The target is dTDP-4-dehydrorhamnose 3,5-epimerase from Bacteroidota.

Target sequence: MPYIETPLTGLWVFEPRIFEDERGYFYESFNMRQFQTETGIDRPFVQDNISFSQFGVLRGFHFQYEPAAQAKLVSSYQGAVWDVVVDLRPQSPTFGQSFQILISAENKKQLYVPRGFAHSFVVISPEGALFGYKCDNFYAPQYESGIRYDDPDLQIDWQVEESALIVSDKDKLLPSFAEVKEHLAQAL

Starting binder: MKDQETLVKMFREFAEKYNLELEVKKEGNKTYVDLNTPEGIKRFILNDEKKTIREFVKLYRKYQKKQ

Computed backbone of the complex, before any changes:
């Protein structure tokens, strides 16, 4: 069962089927028919992004507000990340809850992050991480926002001590969860 | 399974970077990494994923600070 829904509705973990022999391996990293059949989601992905980040780099939490909200299907092609998401859907019974997962080149797990979630990761592998994701909507900087990684209400356990984290100045200045809640309430 | 392979790879990368010897052992249901450090052999139990990640990061950070 390659796509398994988490307790956060619409958040899916993918474990691909791997075909291995003495030459190496093969797997379908994305098959749209399988995705649609197993998840019921029929929106296409329209943009693919790749980043490389060194050990200890934390990126996020990032999201885009409506009407530019993005769903993402995230993977690691080299190294390992501790991936963390937060449900920001105002009407969700799991609003404000987080989900955490190890994503690596070895486990080949992917996470489908629906629209209305904030996404982040921290690189835990010494070699760094080659991280990739598909988006179902385009980058729209005027709708871009986030939640700071050290938010006092979310209290995320990153598995990485604070002194080891490498966070950009931009990400250090992201709003608090309380500020995002206020903004979402005004949009309703 | 594959999460343990991730953890083993992380330890191998660390050991290789700092010229440390490493041994992976399986005993019953448990998988261990024994890392030969100047302070002696340190053992990690890979079955506890979160604890192992936290301990690994702390160790790796300690070696980075010596650079």
């Amino acid at each position: 069962m390659p796509y398994i829904e988490t307790p956060l509705t619409g958040l899916w973990v993918f474990e691909p089927r791997i075909f291995e022999d003495e030459r190496g391996y093969f797997y379908e990293s994305f098959n749209m028919r399988q995705f649609q059949t197993e998840t019921g989601i029929d929106r296409p992905f329209v943009q693919d992004n790749i980043s490389f980040s060194q050990f200890g780099v934390l990126r996020g939490f990032h999201f885009q507000y409506e009407p530019a909200a993005q769903a993402k299907l995230v993977s690691s092609y080299q190294g390992a990340v501790w991936d963390v998401v937060v449900d920001l859907r105002p009407q969700s019974p799991t609003f404000g809850q987080s989900f955490q997962i190890l994503i690596s080149a070895e486990n080949k797990k992917q996470l489908y992050v629906p629209r209305g979630f904030a996404h982040s990761f921290v690189v835990i592998s010494p070699e760094g991480a080659l991280f990739g994701y598909k988006c179902d909507n385009f980058y729209a900087p005027q709708y871009e926002s986030g939640i700071r990684y050290d938010d006092p209400d979310l209290q995320i356990d990153w598995q990485v001590e604070e002194s080891a984290l490498i966070v950009s100045d931009k990400d250090k200045l992201l709003p608090s969860f309380a500020e995002v809640k206020e903004h979402l309430a005004q949009a309703l | 399974m594959k999460d343990q392979e991730t953890l083993v790879k992380m330890f191998r990368e660390f050991a290789e970077k700092y010229n440390l010897e490493l041994e992976v052992k399986k005993e019953g249901n448990k998988t261990y990494v024994d890392l030969n450090t100047p302070e002696g052999i340190k053992r990690f139990i890979l079955n506890d994923e979160k604890k192992t990640i936290r301990e690994f990061v702390k160790l790796y950070r300690k070696y980075q600070k010596k650079q």

All structures here are computer models, and every effect on binding is predicted from them rather than measured.

What do I53V and R54E do together? In the binder's second helix, Ile53 rests against the target's Trp82, Ile124 and Gln159, while Arg54 touches that glutamine and forms a salt bridge with target Asp157. The pair is predicted to diminish binding, so the starting design remains the incumbent, the best so far. The valine holds only Ile124, and the glutamate merely grazes Gln159. Lost packing and a reversed charge near Asp157 could both contribute.

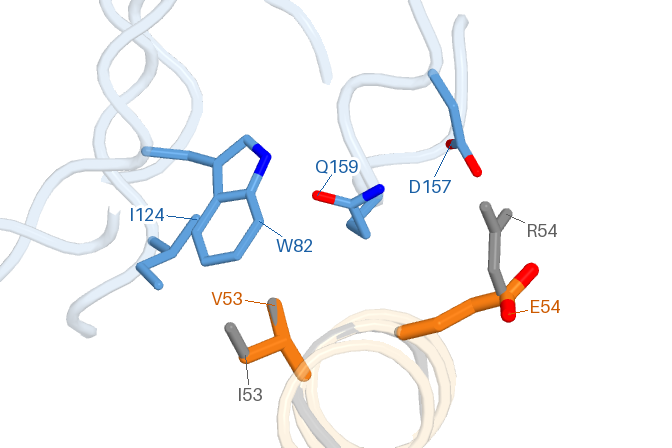
I53V and R54E, with old side chains in gray, new ones in orange, and target Trp82, Ile124, Asp157 and Gln159 in blue. Only one of the repeated predictions is pictured each time, with dashes for its possible hydrogen bonds; the text goes by what most predictions agree on, which may be fewer bonds.

How about R54Q with V57I? These replace the arginine paired with target Asp157 and a valine lying against target Phe55 and Val160. The combination is predicted to be harmful and is dropped. The glutamine hydrogen-bonds to target Asp157 and Gln159, and the isoleucine adds target Ile124, but binder Arg61 loses its hydrogen bond to the backbone of target Ser163. Neutral hydrogen bonds may be a poor substitute for the salt bridge.

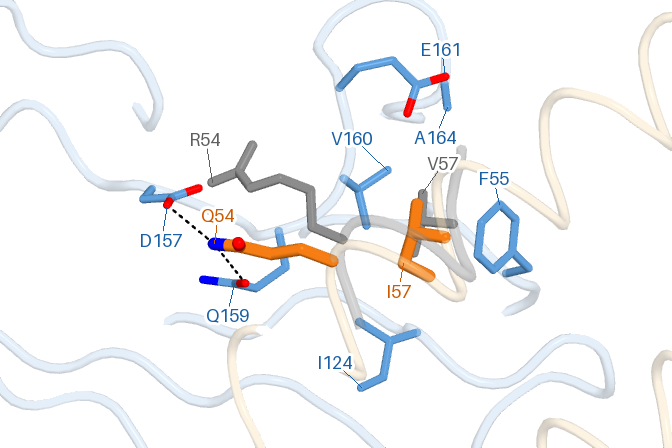
R54Q and V57I among target Phe55, Ile124, Asp157, Gln159 and Val160.

What happens with K2F and E49D? The binder's Lys2 meets target Asn107, and its Glu49 meets target Leu102. Predicted binding hardly moves, and the incumbent stays. The phenylalanine finds no lasting partner and the shorter aspartate only brushes Leu102, suggesting that neither original contact matters much.

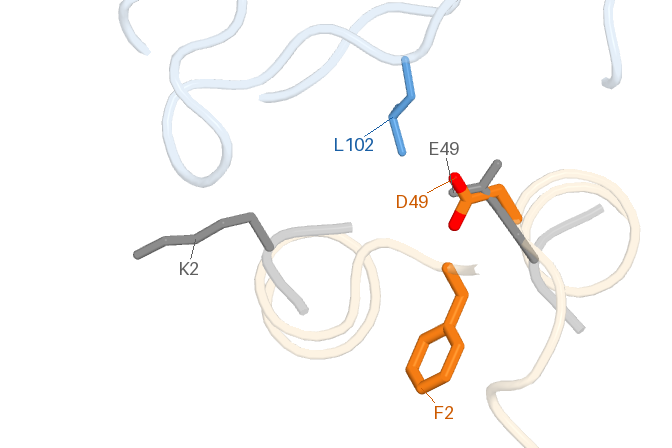
K2F and E49D with target Leu102, the old binder overlaid on the new pose.

What does V57T do where the binder's valine meets target Phe55 and Val160? It is predicted to boost binding and joins the incumbent. Threonine keeps those contacts, adds target Ile124 and hydrogen-bonds to the backbone of target Gln159, although binder Arg61 loses its bond to target Ser163. Threonine is shaped like valine with a hydroxyl replacing a methyl, so it probably satisfies a backbone polar group without sacrificing fit.

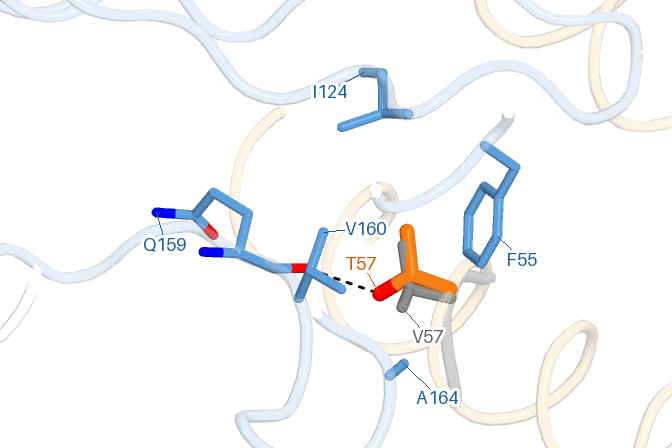
V57T beside target Phe55, Ile124, Gln159 and Val160.

And if T6V comes with T57V? Binder Thr6, in the first helix, sits against target Leu102 and Ser104 and hydrogen-bonds to the serine, while binder Thr57 bonds to the target's Gln159 backbone. This round is predicted to diminish binding sharply, so both threonines stay. Neither valine can make those bonds, though Val6 gains contact with target Glu106 and Asn107. Binder Met10 also slips off target Ser125 and Pro126. Undoing the previous gain likely explains some of the drop, and its size hints that the hydroxyl at position 6 matters too.

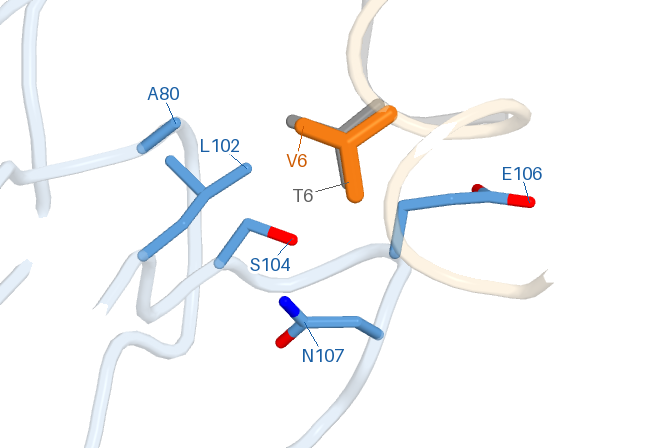
T6V beside target Leu102, Ser104, Glu106 and Asn107.

How do F56V and Y60W fare? The binder's Phe56 and Tyr60 both lean on target Pro126, and the tyrosine also meets target Phe55. The changes are predicted to be harmful, and neither is kept. Tryptophan retains the tyrosine's partners, but valine has no stable hold on the target, and binder Gln64 loses touch with Phe55. Removing one ring may uncover the proline, while enlarging the other may disturb its neighbors.

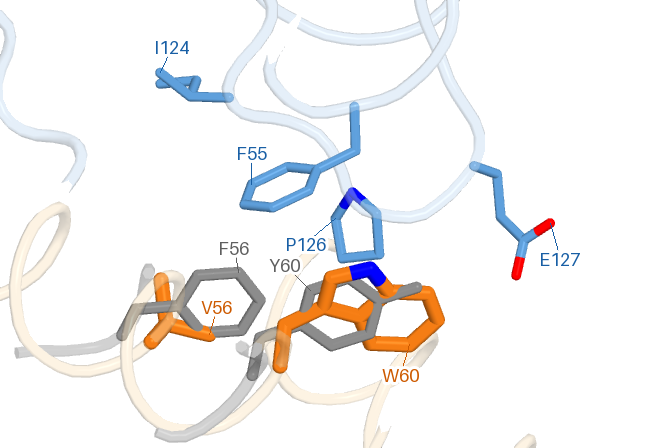
F56V and Y60W near target Phe55, Ile124, Pro126 and Glu127.

What about F14M with Y60F? Binder Phe14 only skims target Pro126, whereas binder Tyr60 lies against it and target Phe55. Together they are predicted to be helpful, and both are carried forward. The new side chains have the same partners as the old, and binder Arg61 regains its bond to target Ser163. This nonpolar patch may prefer a ring without a hydroxyl, but the contacts cannot assign credit to either change.

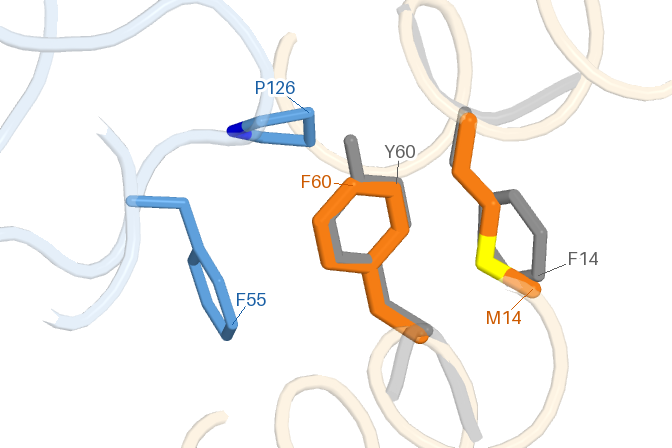
F14M and Y60F with target Phe55 and Pro126.

Where do T6N and Q64M lead? Binder Thr6 touches target Leu102 and bonds to target Ser104, while binder Gln64 rests on target Phe55. A large loss of binding is predicted, and the incumbent stands. Methionine keeps the Phe55 contact. Asparagine still bonds to Ser104 but trades Leu102 for target Glu106, and binder Asp3 loses its hold on target Leu102 and Asn107. A hydrogen bond alone seems insufficient at position 6, although the methionine may share the blame.

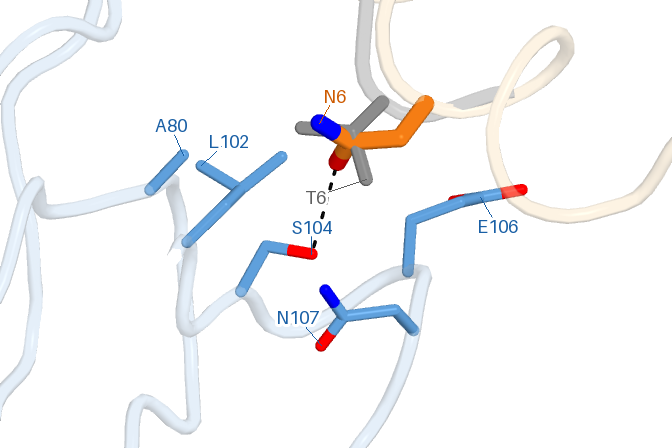
T6N near target Leu102, Ser104, Glu106 and Asn107.

What comes of D3Q and F56I? Binder Asp3 touches the target's Leu102, hydrogen-bonds to its Asn107 and pairs with its Lys109, while binder Phe56 covers target Pro126. The round is predicted to diminish binding and is set aside. Neither replacement maintains contact with the target, so the missing charge pair and the missing ring are both plausible causes.

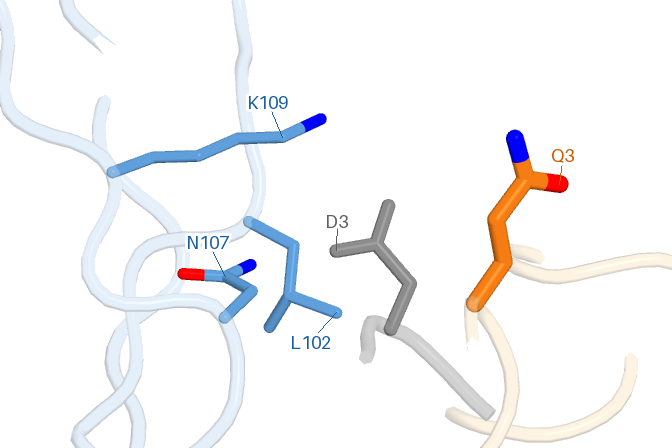
D3Q with target Leu102, Asn107 and Lys109.

How does E49Q alone affect things, given that the glutamate lies against target Leu102? It is predicted to be harmless, but brings no clear gain and is not adopted in this round. Glutamine makes the same contact, which suggests that charge matters little here.

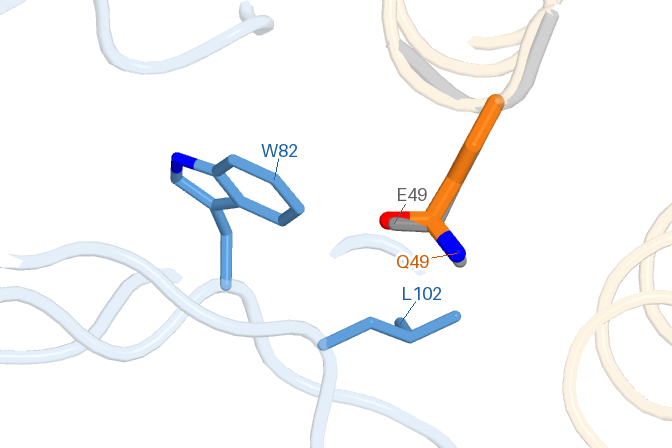
E49Q beside target Trp82 and Leu102.

What of M14L, at a methionine that just grazes target Pro126? Binding is predicted to stay about level, and the methionine remains. Leucine is equally peripheral, although binder Glu5 picks up contact with target Glu106. The position probably lies too far out to distinguish these nonpolar side chains.

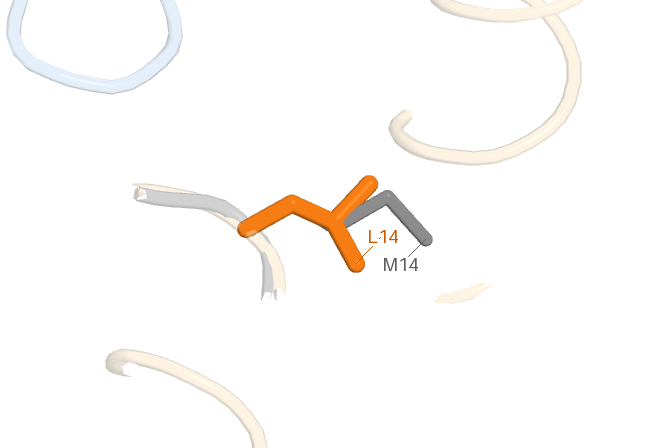
M14L, with no target residue close enough to be drawn.

What happens when K2G accompanies E49Q? In the incumbent, Lys2 forms a salt bridge with target Glu20 and touches target Asn107, while Glu49 meets target Leu102. The pair is predicted to boost binding, and both changes enter the incumbent. Glutamine keeps Leu102, glycine only brushes target Glu106 and Asn107, and binder Glu5 settles against Glu106. Since E49Q alone made little difference, K2G is the likely driver, at least in this pairing. Glycine may let the start of the helix relax as phenylalanine could not, but the contacts do not really explain the gain.

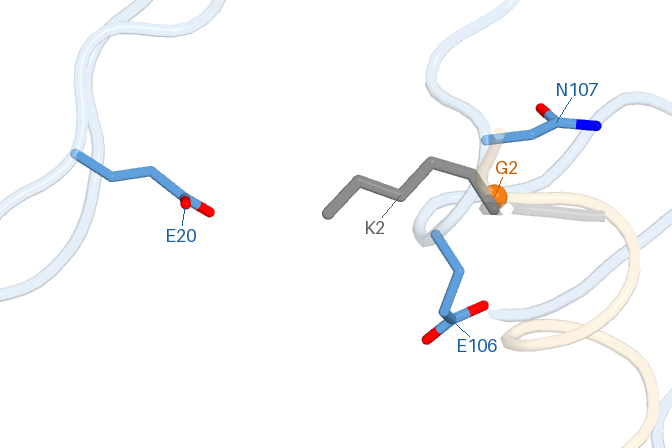
K2G near target Glu20, Glu106 and Asn107.

What does K17R bring, where the binder's lysine has no regular target partner? The change is predicted to be neutral and is left out. Arginine does reach the target, bonding to the backbone of Pro126 and forming a salt bridge with Glu127. The cost of immobilizing a long side chain and displacing its water may cancel the benefit.

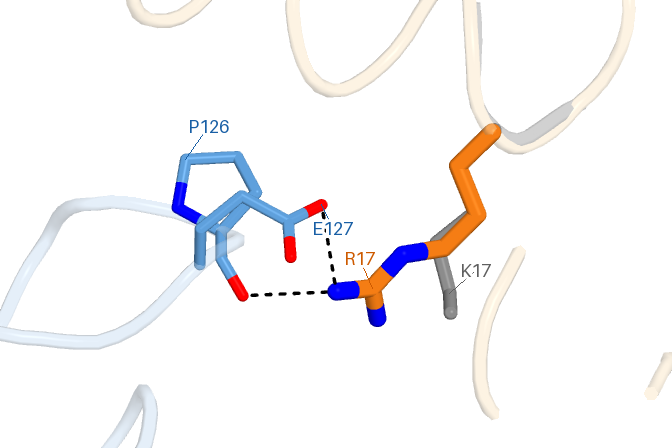
K17R with target Pro126 and Glu127.

How do R54H and F60L play out? Binder Arg54 pairs with target Asp157 and bonds to target Gln159, while binder Phe60 sits against target Phe55 and Pro126. They are predicted to be harmful, leaving the incumbent in place. Leucine keeps the ring's partners, but histidine loses Asp157 and scarcely reaches target Gln159 and Glu161, though binder Lys58 now meets the latter. The lost salt bridge is again a suspect, and leucine may also cover the patch less well.

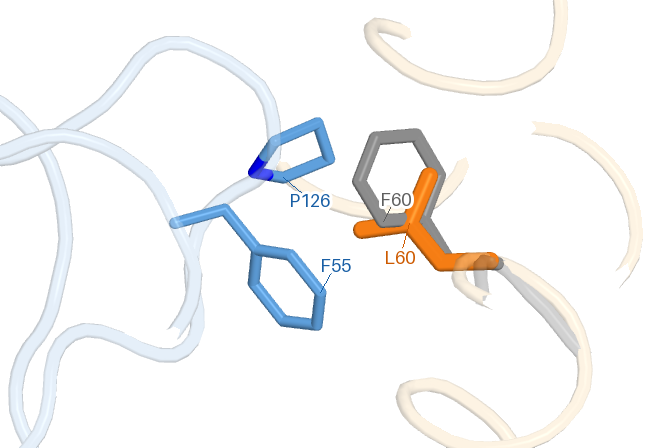
F60L beside target Phe55 and Pro126.

And T52A, at a binder threonine with no consistent target contact? No appreciable effect on binding is predicted, so the threonine stays. Alanine does not engage the target either, which probably explains the indifference.

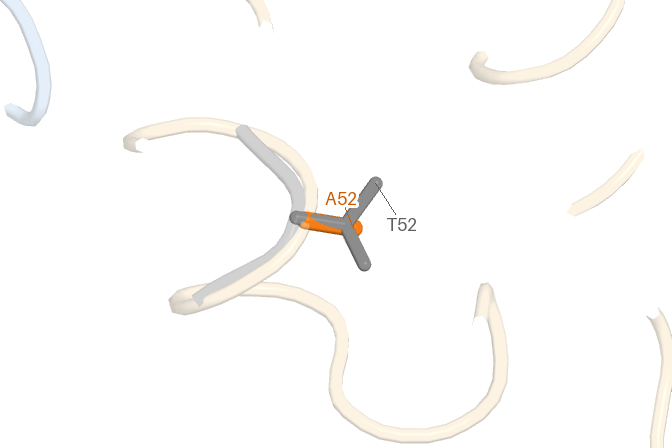
T52A, with no target residue near enough to show.

The best design overall carries K2G, F14M, E49Q, V57T and Y60F. It is predicted to bind far better than the start, with a confidently modelled interface.

Final binder: MGDQETLVKMFREMAEKYNLELEVKKEGNKTYVDLNTPEGIKRFILNDQKKTIREFTKLFRKYQKKQ

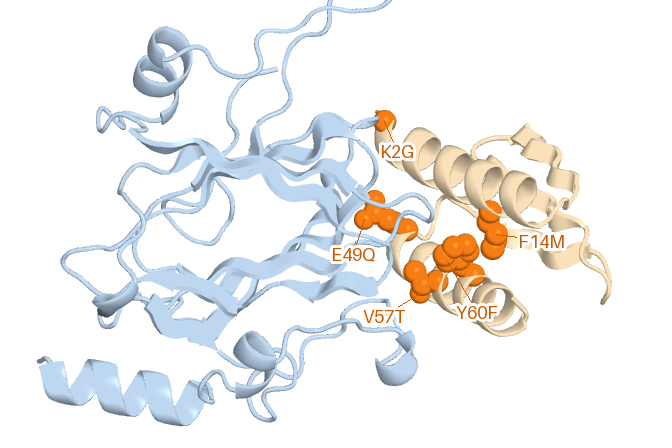
The final complex, with the target in pale blue, the binder in pale orange and side chains that differ from the start as orange spheres.

The predictions favor a binder that covers the target's nonpolar surface and anchors the edges with well-placed polar groups. The binder's Ile53 lies on target Trp82 and Ile124, its Met10 and Phe56 on target Pro126, and its Phe60 on target Phe55 and Pro126. Threonine suits binder positions 6 and 57, combining compact packing with hydrogen bonds to target Ser104 and the Gln159 backbone, respectively. The favored charges are aspartate at position 3, facing target Lys109, and arginine at 54, facing target Asp157. Glycine appears useful at position 2, while 17, 49 and 52 tolerate the replacements tried.

The predictions argue against shrinking binder residues 53 and 56, replacing either interface threonine, giving up the charges at 3 and 54, or putting tryptophan or leucine at 60, though most of these warnings rest on paired changes. An extra contact at the rim does not by itself improve predicted binding.